Engineer: The target is BRCA1-associated ATM activator 1-like from Salmoninae, possibly just one domain of it. The site is a largely helical surface, and the binder is a 66-residue miniprotein.

Target: MDSECLVLLPRVCAVLADPRQSLPDDTSFEKLLDWFTGLTKEDHGLALLESCPCLVDYISTVCLDKTTDPSMLSFSLKLSGLLAASQHGFNLLQDRSILGVAYDSARWQVAGLWEDPSVRIGWIHGLSSMMRHTQAFHFLDRA

Starting binder: LFREFEKELRELLEKAKKSKDPEEKRRILQELLRRLEELDEAFEGNEEAIDFIREIFSAVFRIFMQ

Predicted complex (target, then binder):
């Protein structure tokens, strides 16, 4: 694991946790997702992301707030897919009932968010990521 | 044409529902998601396509979370 990641990740979490900072623009969210995706390809990188409670807290906050900015929701959905790719990450999200709420398209249709292309892409990519890497889905978590 | 997408994706969805093989089911669901992205790009802003994508996505998610 690269020690520079241990320094940068807490700083990123501090920015995400501060509601008084300017909201990141779409380009900044894309760069963060690229970085996180790259980390999941490195040894212990996914475990590092799982060790940051701010990520699960951020996803929970964004997905439970119906007035959420579409770009923030799209980012959170994609991030949830990256975390849910492992059994431990999936359990972290489900302990907070995040996936059932975040991926219920009927809720977001009422809020008009399904009409936003960023939100649709967030849903599609988030669920696809979970399926690609969620080994336990087909053998451990299903009846 | 949109009707062609609609027919093909509904057939894939039924195949996933009937499948008894978890790996086959996963492959079909992932293909459905890929096709939804193609549909969204091909019919940008089309209300009928957006509604259809929601319908299929909801069905995929329900099967995944069973």
């Amino acid at each position: 694991m690269d020690s520079e990641c241990l320094v940068l990740l807490p700083r990123v979490c501090a920015v995400l946790a501060d509601p008084r900072q300017s909201l990141p623009d779409d380009t900044s969210f894309e760069k963060l997702l690229d970085w996180f995706t790259g980390l999941t390809k490195e040894d212990h990188g996914l475990a590092l992301l799982e060790s940051c409670p701010c990520l699960v807290d951020y996803i929970s906050t964004v997905c439970l707030d119906k007035t959420t900015d579409p770009s923030m929701l799209s980012f959170s959905l994609k991030l949830s897919g990256l975390l849910a790719a492992s059994q431990h990450g999936f359990n972290l999200l489900q302990d907070r009932s995040i996936l059932g709420v975040a991926y219920d398209s009927a809720r977001w249709q009422v809020a008009g968010l399904w009409e936003d292309p960023s939100v649709r892409i967030g849903w599609i990519h988030g669920l696809s990521s979970m399926m690609r890497h969620t080994q336990a889905f087909h053998f451990l978590d299903r009846a | 044409l949109f009707r062609e997408f609609e027919k093909e994706l509904r057939e894939l969805l039924e195949k996933a529902k009937k499948s008894k093989d978890p790996e086959e089911k996963r492959r079909i669901l992932q293909e459905l998601l890929r096709r939804l992205e193609e549909l969204d790009e091909a019919f940008e802003g089309n209300e009928e396509a957006i509604d259809f994508i929601r319908e299929i996505f909801s069905a995929v998610f329900r099967i995944f979370m069973q």

Analyst: The structures and binding effects are all computed, not measured, and may be mistaken. The binder meets the site with helices 2 and 3. Residues numbered up to 66 here are the binder's, and those from 90 upward are the target's. Each variant is compared with the parent, the best design so far.

Engineer: What do P22->R and L33->I do in helix 2?

Analyst: P22 has no stable contact, while L33 rests against L127, S128 and M131. Predicted binding is about the same, so the parent stays. R22 reaches F139 and I33 keeps leucine's partners, suggesting that either aliphatic shape fits.

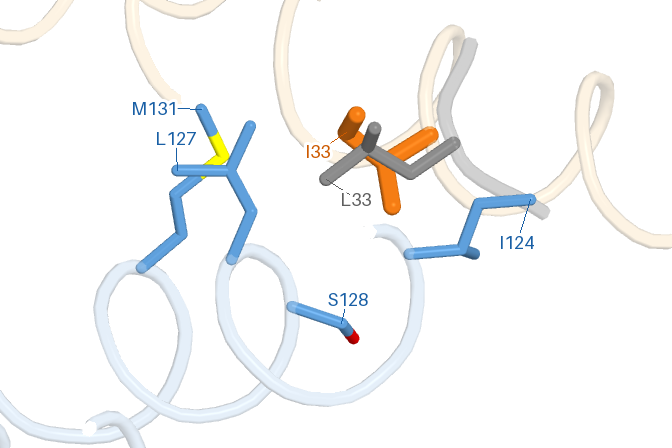
L33->I, with the old side chain gray, the new one orange, and target I124, L127, S128 and M131 blue. Dashes in these pictures mark polar contacts in a single prediction; a bond that most other predictions lack is treated as absent in the text.

Engineer: And Q30->V with F57->W?

Analyst: Q30 touches M131, and F57 on helix 3 sits among Y103, W114, W123, I124 and L127. The pair is expected to make little difference and is set aside. V30 adds R132 and W57 hydrogen-bonds to the W123 backbone, but L33 loses M131, perhaps offsetting those gains.

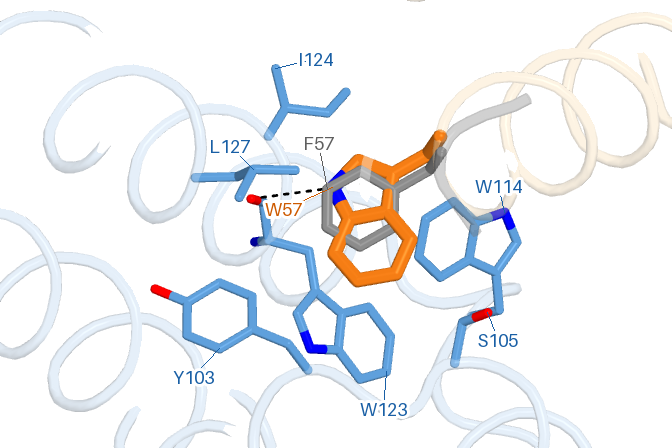
F57->W among target Y103, W114, W123, I124 and L127.

Engineer: What about R26->Q and E37->Q?

Analyst: Both lie on helix 2, where R26 only grazes the region around M131 and E37 hydrogen-bonds to H125. Modelled binding hardly moves, and the parent stands. Q26 bonds to T134 and the M131 and R132 backbones. Q37 keeps the H125 bond, which apparently needs no negative charge.

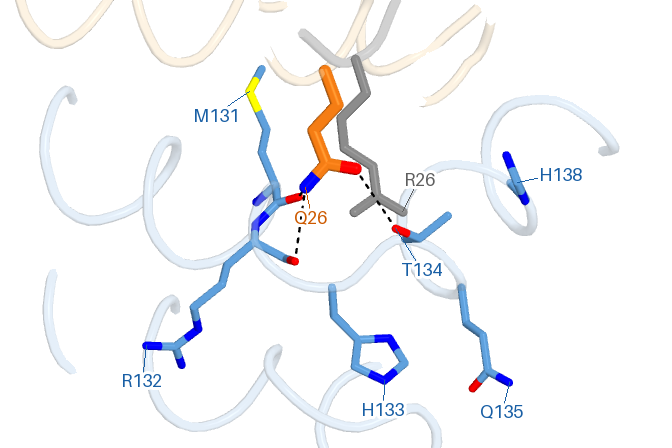
R26->Q beside target M131, R132 and T134.

Engineer: Take I50->Y, R54->E and F64->L, all on helix 3.

Analyst: I50 meets W114 and R120; R54 meets S105, Q109 and W114; F64 covers L127, M130, M131 and F137. This variant is predicted to weaken binding and is dropped. Y50 keeps the same partners, but E54 loses Q109 and L64 loses M130. Either the reversed charge or the smaller hydrophobic side chain could be responsible.

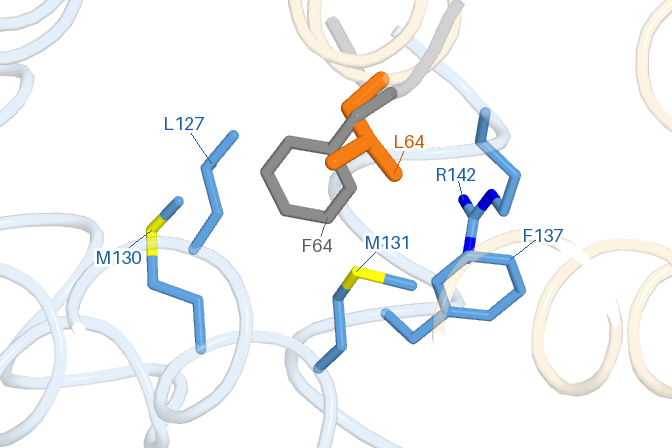
F64->L against target L127, M130, M131 and F137.

Engineer: How do S58->T and F64->Y fare?

Analyst: S58 hydrogen-bonds to S105, and F64 occupies that same hydrophobic patch. Together they are predicted to strengthen binding, and this becomes the parent. T58 bonds to W108, while Y64 keeps the ring's contacts and, along with M65, reaches L140. Broader coverage may explain the gain, though neither substitution is isolated.

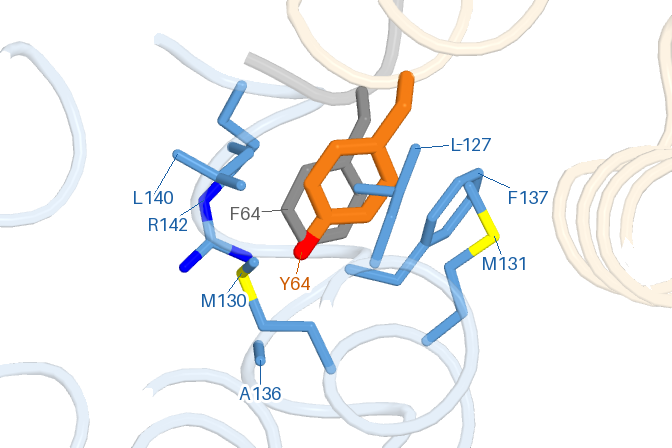
F64->Y with target L127, M130, M131, F137 and L140.

Engineer: What comes of Q30->K, F61->W and M65->L?

Analyst: Q30 touches M131. On helix 3, F61 contacts Y103, W108 and L127, and M65 contacts L140. The set is expected to hurt, so it is left behind. K30 keeps M131, W61 trades W108 for L99, and L65 lets go of L140. R54 also loses a bond to the W108 backbone, so the cost may be shared.

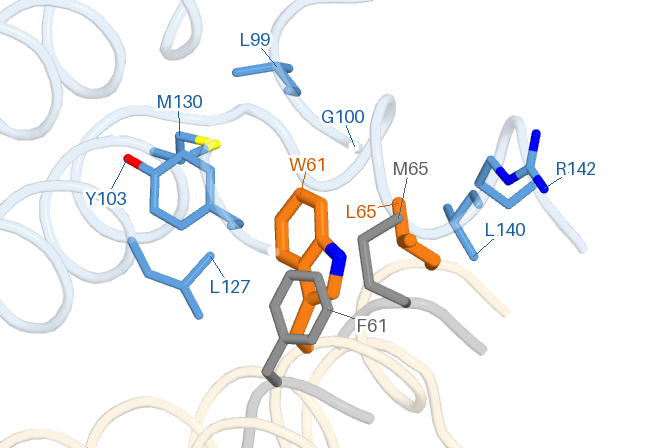
F61->W and M65->L near target L99, Y103, L127 and L140.

Engineer: And R26->W, E37->Q and R54->I?

Analyst: In this parent, R26 contacts M131, T134 and F137, E37 touches I124, and R54 holds W108 and W114. Binding is predicted to weaken sharply, and the parent stays. W26 spreads toward Q135 and F139, Q37 bonds to H125, and I54 cannot make arginine's bond to W108. The binder shifts, with I50 and T58 losing hydrogen bonds too, which suggests disrupted anchoring of helix 3.

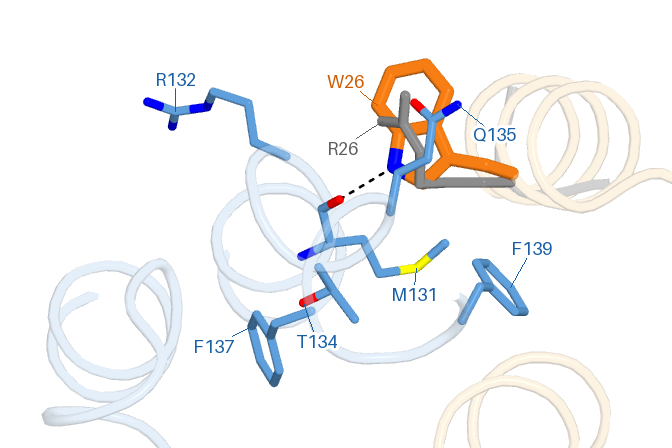
R26->W beside target M131, R132, Q135 and F139.

Engineer: Consider E11->R, F57->L and F61->W.

Analyst: E11 on helix 1 has no lasting contact. F57 lies against W108, W114, W123, I124 and L127, and F61 against Y103, W108 and L127. These are predicted to strengthen binding greatly, and all three enter the parent. R11 stays off the target, L57 keeps W114, W123 and I124, and W61 spans L99, Y103, L127 and M130. Since W61 also appears in a losing variant, it may need the room left by a smaller residue one turn away, at 57.

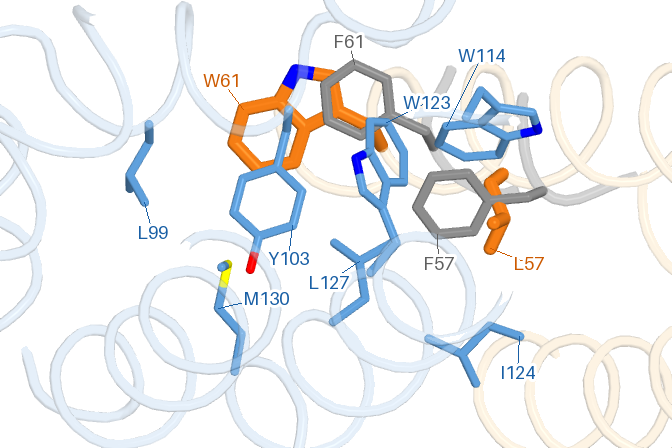
F57->L and F61->W among target L99, Y103, W114, W123 and M130.

Engineer: What about P22->K, E23->M and L57->I?

Analyst: P22 skims T134, F137 and H138, E23 hydrogen-bonds to T134, and L57 has the partners just named. The combination is expected to hurt and is not kept. K22 reaches L140 and I57 adds L127, but M23 only leans on T134. The missing hydrogen bond may matter, as may isoleucine's poorer fit to a helix.

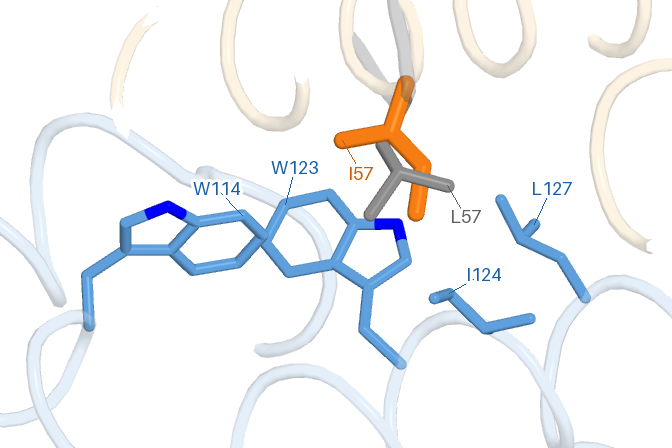
L57->I with target W114, W123, I124 and L127.

Engineer: And L1->S, E44->R and E47->R?

Analyst: None has a steady partner, whether at the chain's start, in the loop at 44 or early in helix 3. The variant is expected to help and becomes the parent. S1 stays free, R44 rests on P117, and R47 forms a salt bridge with E115. That charge pairing plausibly contributes, even though R44 comes close to the similarly charged R120.

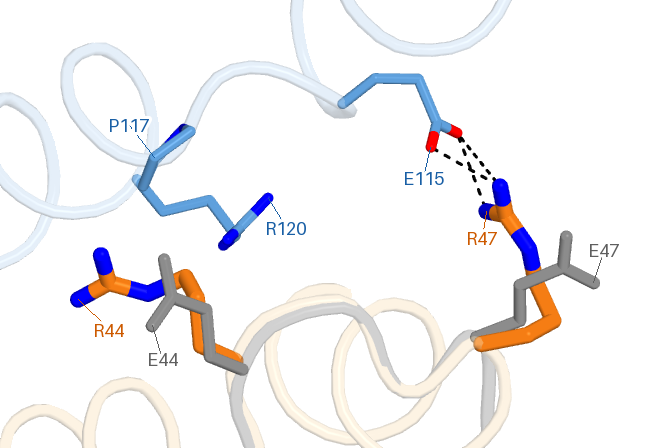
E44->R and E47->R near target E115, P117 and R120.

Engineer: How about E4->D, R47->K and M65->L?

Analyst: E4 is off the interface, R47 pairs with E115, and M65 touches L140. Predicted binding is essentially unchanged, and the parent remains. L65 keeps L140 this time, while D4 and K47 make no stable contact. The salt bridge therefore seems dispensable, and may not explain the preceding gain.

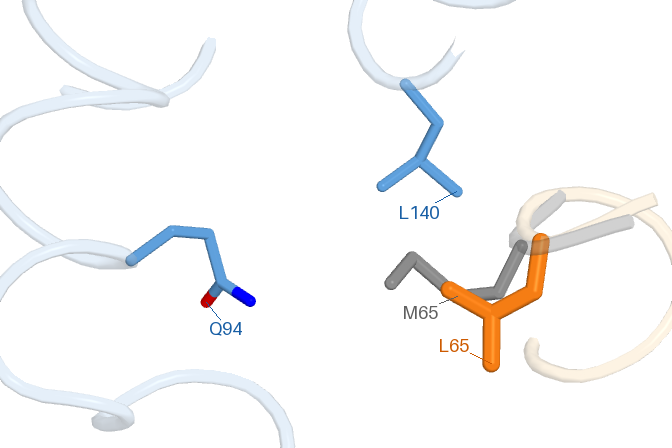
M65->L beside target Q94 and L140.

Engineer: What follows from S1->L, P22->E and R26->I?

Analyst: S1 is free and P22 marginal, but R26 now lies along M131, H133, T134 and F137 and bonds to the R132 backbone. The variant is predicted to weaken binding and is discarded. L1 remains free and E22 finds F139, while I26 only brushes M131. E23 loses T134, and K25 and L29 lose F137, so the long arginine may organize this edge.

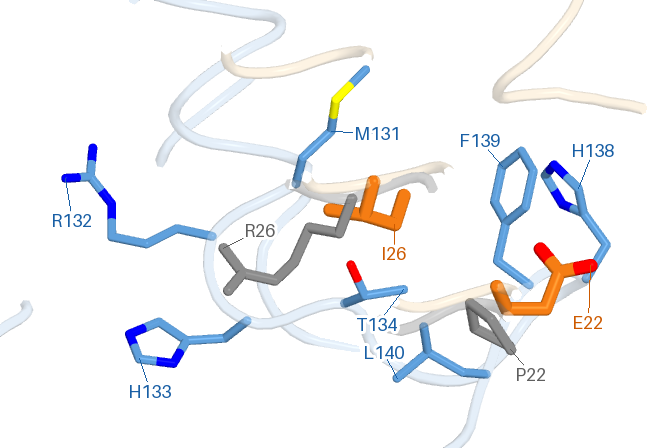
R26->I and P22->E near target M131, R132, T134 and F139.

Engineer: Take E23->P, K25->N and D40->E, all on helix 2.

Analyst: E23 bonds to T134, K25 lies on F137, and D40 forms a salt bridge with R120. These are expected to hurt, so none is kept. E40 retains the bridge and adds I121, but P23 and N25 disengage, and L29 loses F137. Loosening the start of the helix is a likely cost.

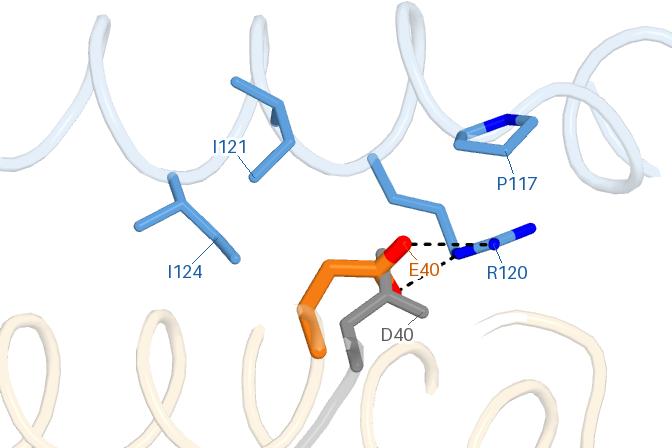
D40->E with target P117, R120 and I121.

Engineer: And R26->Y, R47->H and Y64->F?

Analyst: R26 holds its edge and R47 pairs with E115. Y64 now contacts F90, M130, M131, A136 and F137, with a hydrogen bond to the A136 backbone. Binding is predicted to weaken, leaving the parent in place. H47 still bonds to E115, but Y26 touches only M131 and Q135, and F64 loses F90, A136 and F137. Losing the backbone bonds at both 26 and 64 could account for it.

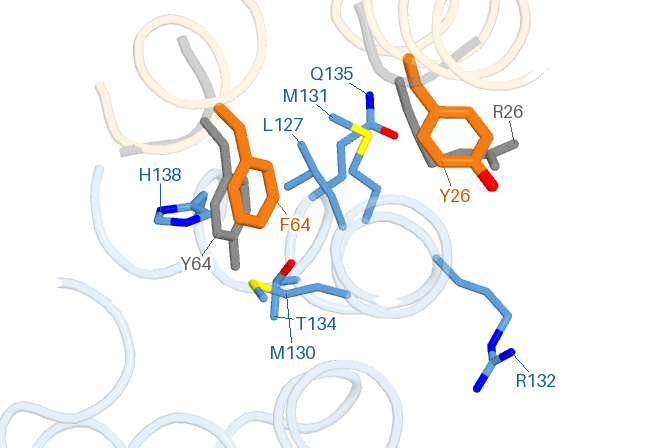
Y64->F and R26->Y around target M130, M131, T134 and Q135.

Engineer: What do R26->A, L29->Y and E37->F give?

Analyst: R26 has those same partners, L29 touches M131 and F137, and E37 lies along I121 and I124 while bonding to H125. The trio is expected to hurt and is passed over. Y29 keeps its partners, A26 retains only F137, and F37 loses H125. The bonds from E23 and Y64 also go, suggesting that nonpolar contact cannot replace this polar network.

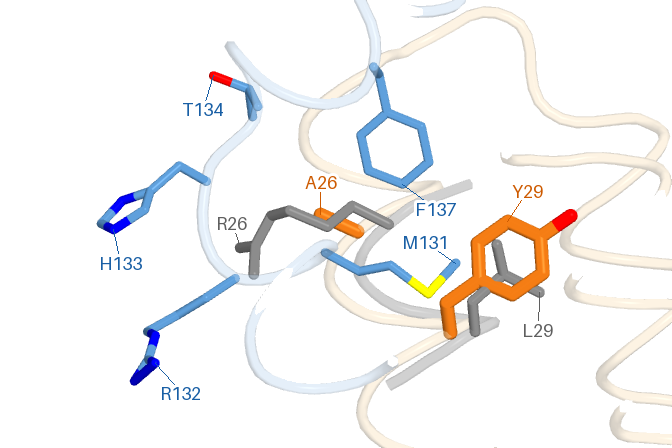
R26->A and L29->Y beside target M131, T134 and F137.

Engineer: Consider L33->M with Y64->F.

Analyst: L33 sits on I124, L127 and S128, and Y64 reaches F90 and bonds to A136. The pair is predicted to weaken binding, so the parent holds. M33 loses S128, as does Q30, which hydrogen-bonds to it in the parent. F64 gains L127 and L140 but gives up F90 and the A136 bond. Either site could carry the penalty.

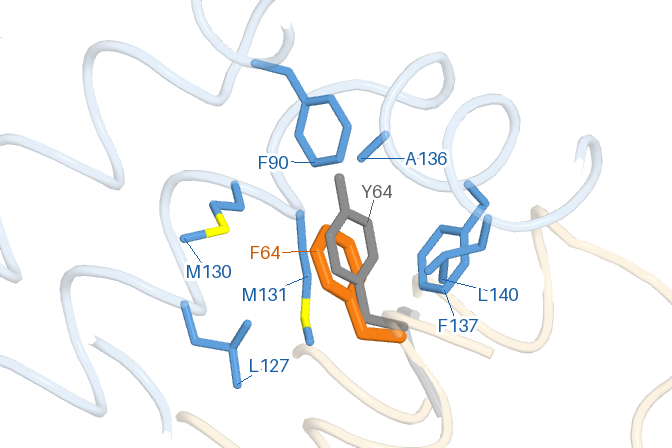
Y64->F among target F90, L127, A136, F137 and L140.

Engineer: And R54->N with Y64->F?

Analyst: R54 bonds to S105 and lies against Q109 and W114, with Y64 as before. This is also expected to hurt and is dropped. N54 bonds to S105 and Q109 and keeps W114, whereas F64 again loses F90 and the A136 bond. The recurring pattern points to tyrosine's hydroxyl, although that substitution never appears alone.

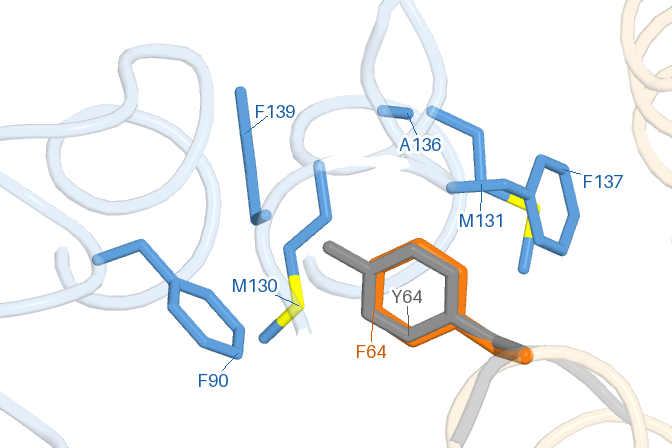
Y64->F with target F90, M130, M131, A136 and F137.

Engineer: What about I53->M and Y64->H?

Analyst: I53 on helix 3 scarcely reaches W114 and R120, and Y64 fills its usual patch. No clear change in binding is predicted, and the parent stays. M53 settles against R120 and I124, while H64 keeps M130, M131 and A136 without the hydrogen bond. That bond is evidently not essential in the model, perhaps because new packing, including M65 on F90, compensates.

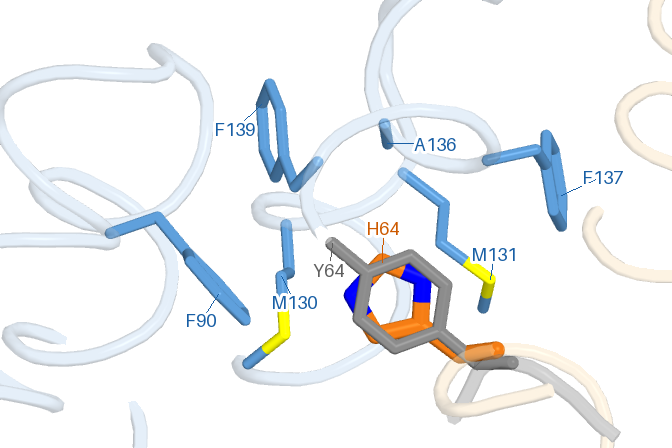
Y64->H near target F90, M130, M131 and A136.

Engineer: How do P22->F, D40->E and V60->Y fare?

Analyst: P22 skims T134, F137 and H138, D40 pairs with R120, and V60 on helix 3 grazes L127 and M131. They are predicted to weaken binding and are not adopted. Both new rings make fuller contact with those partners, and E40 keeps the bridge, yet Q30 loses its bonds to S128. Added bulk may disturb the fit, though the contacts do not settle the cause.

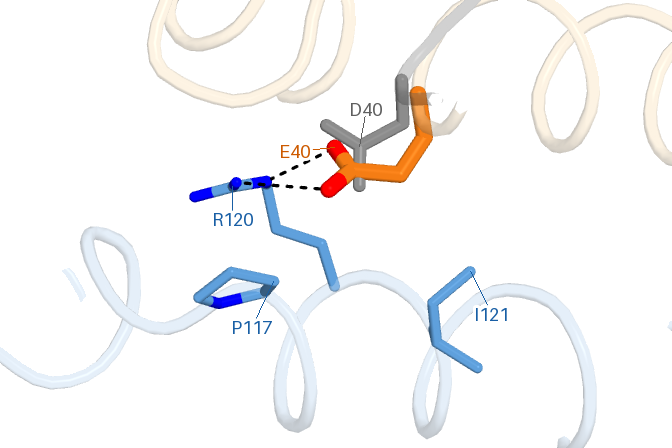
D40->E beside target P117, R120 and I121.

Engineer: Which design comes out best overall?

Analyst: The one carrying L1->S, E11->R, E44->R, E47->R, F57->L, S58->T, F61->W and F64->Y. Together these are predicted to strengthen binding greatly over the start, with a confidently modelled interface.

Final binder: SFREFEKELRRLLEKAKKSKDPEEKRRILQELLRRLEELDEAFRGNREAIDFIREILTAVWRIYMQ

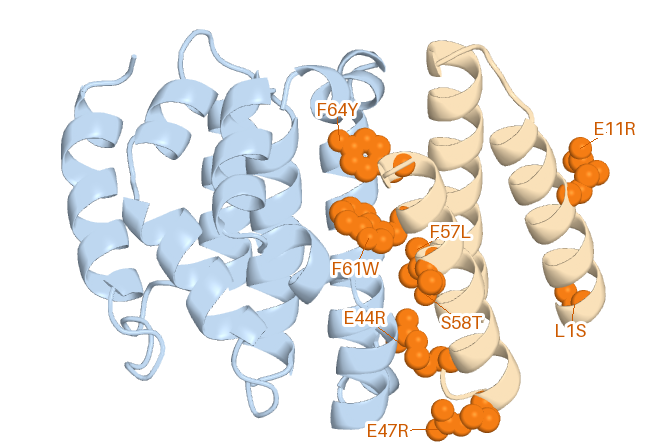
The final complex, with the target pale blue, the binder pale orange and the side chains changed from the start as orange spheres.

Engineer: So what does this target want from a binder?

Analyst: The predictions favor a hydrophobic face on helix 3: leucine at 57 against W114, W123 and I124, paired with tryptophan at 61 against L99, Y103, L127 and M130. At 64 they favor tyrosine, which both packs and bonds to the A136 backbone. On helix 2, an aliphatic residue at 33 covers L127.

Around that core, they favor keeping polar side chains: E23 for T134, the long R26 for the stretch from M131 to F137, Q30 for S128, a hydrogen-bonding residue at 37 for H125, D40 for R120, and R54 and T58 for S105. Replacing the glutamates at 44 and 47 with basic residues also looks useful.

They disfavor nonpolar or aromatic residues at 26, phenylalanine in place of Y64, and extra bulk that costs the hydrogen bonds to T134 or S128. Because every variant combines substitutions, each of these preferences remains an inference.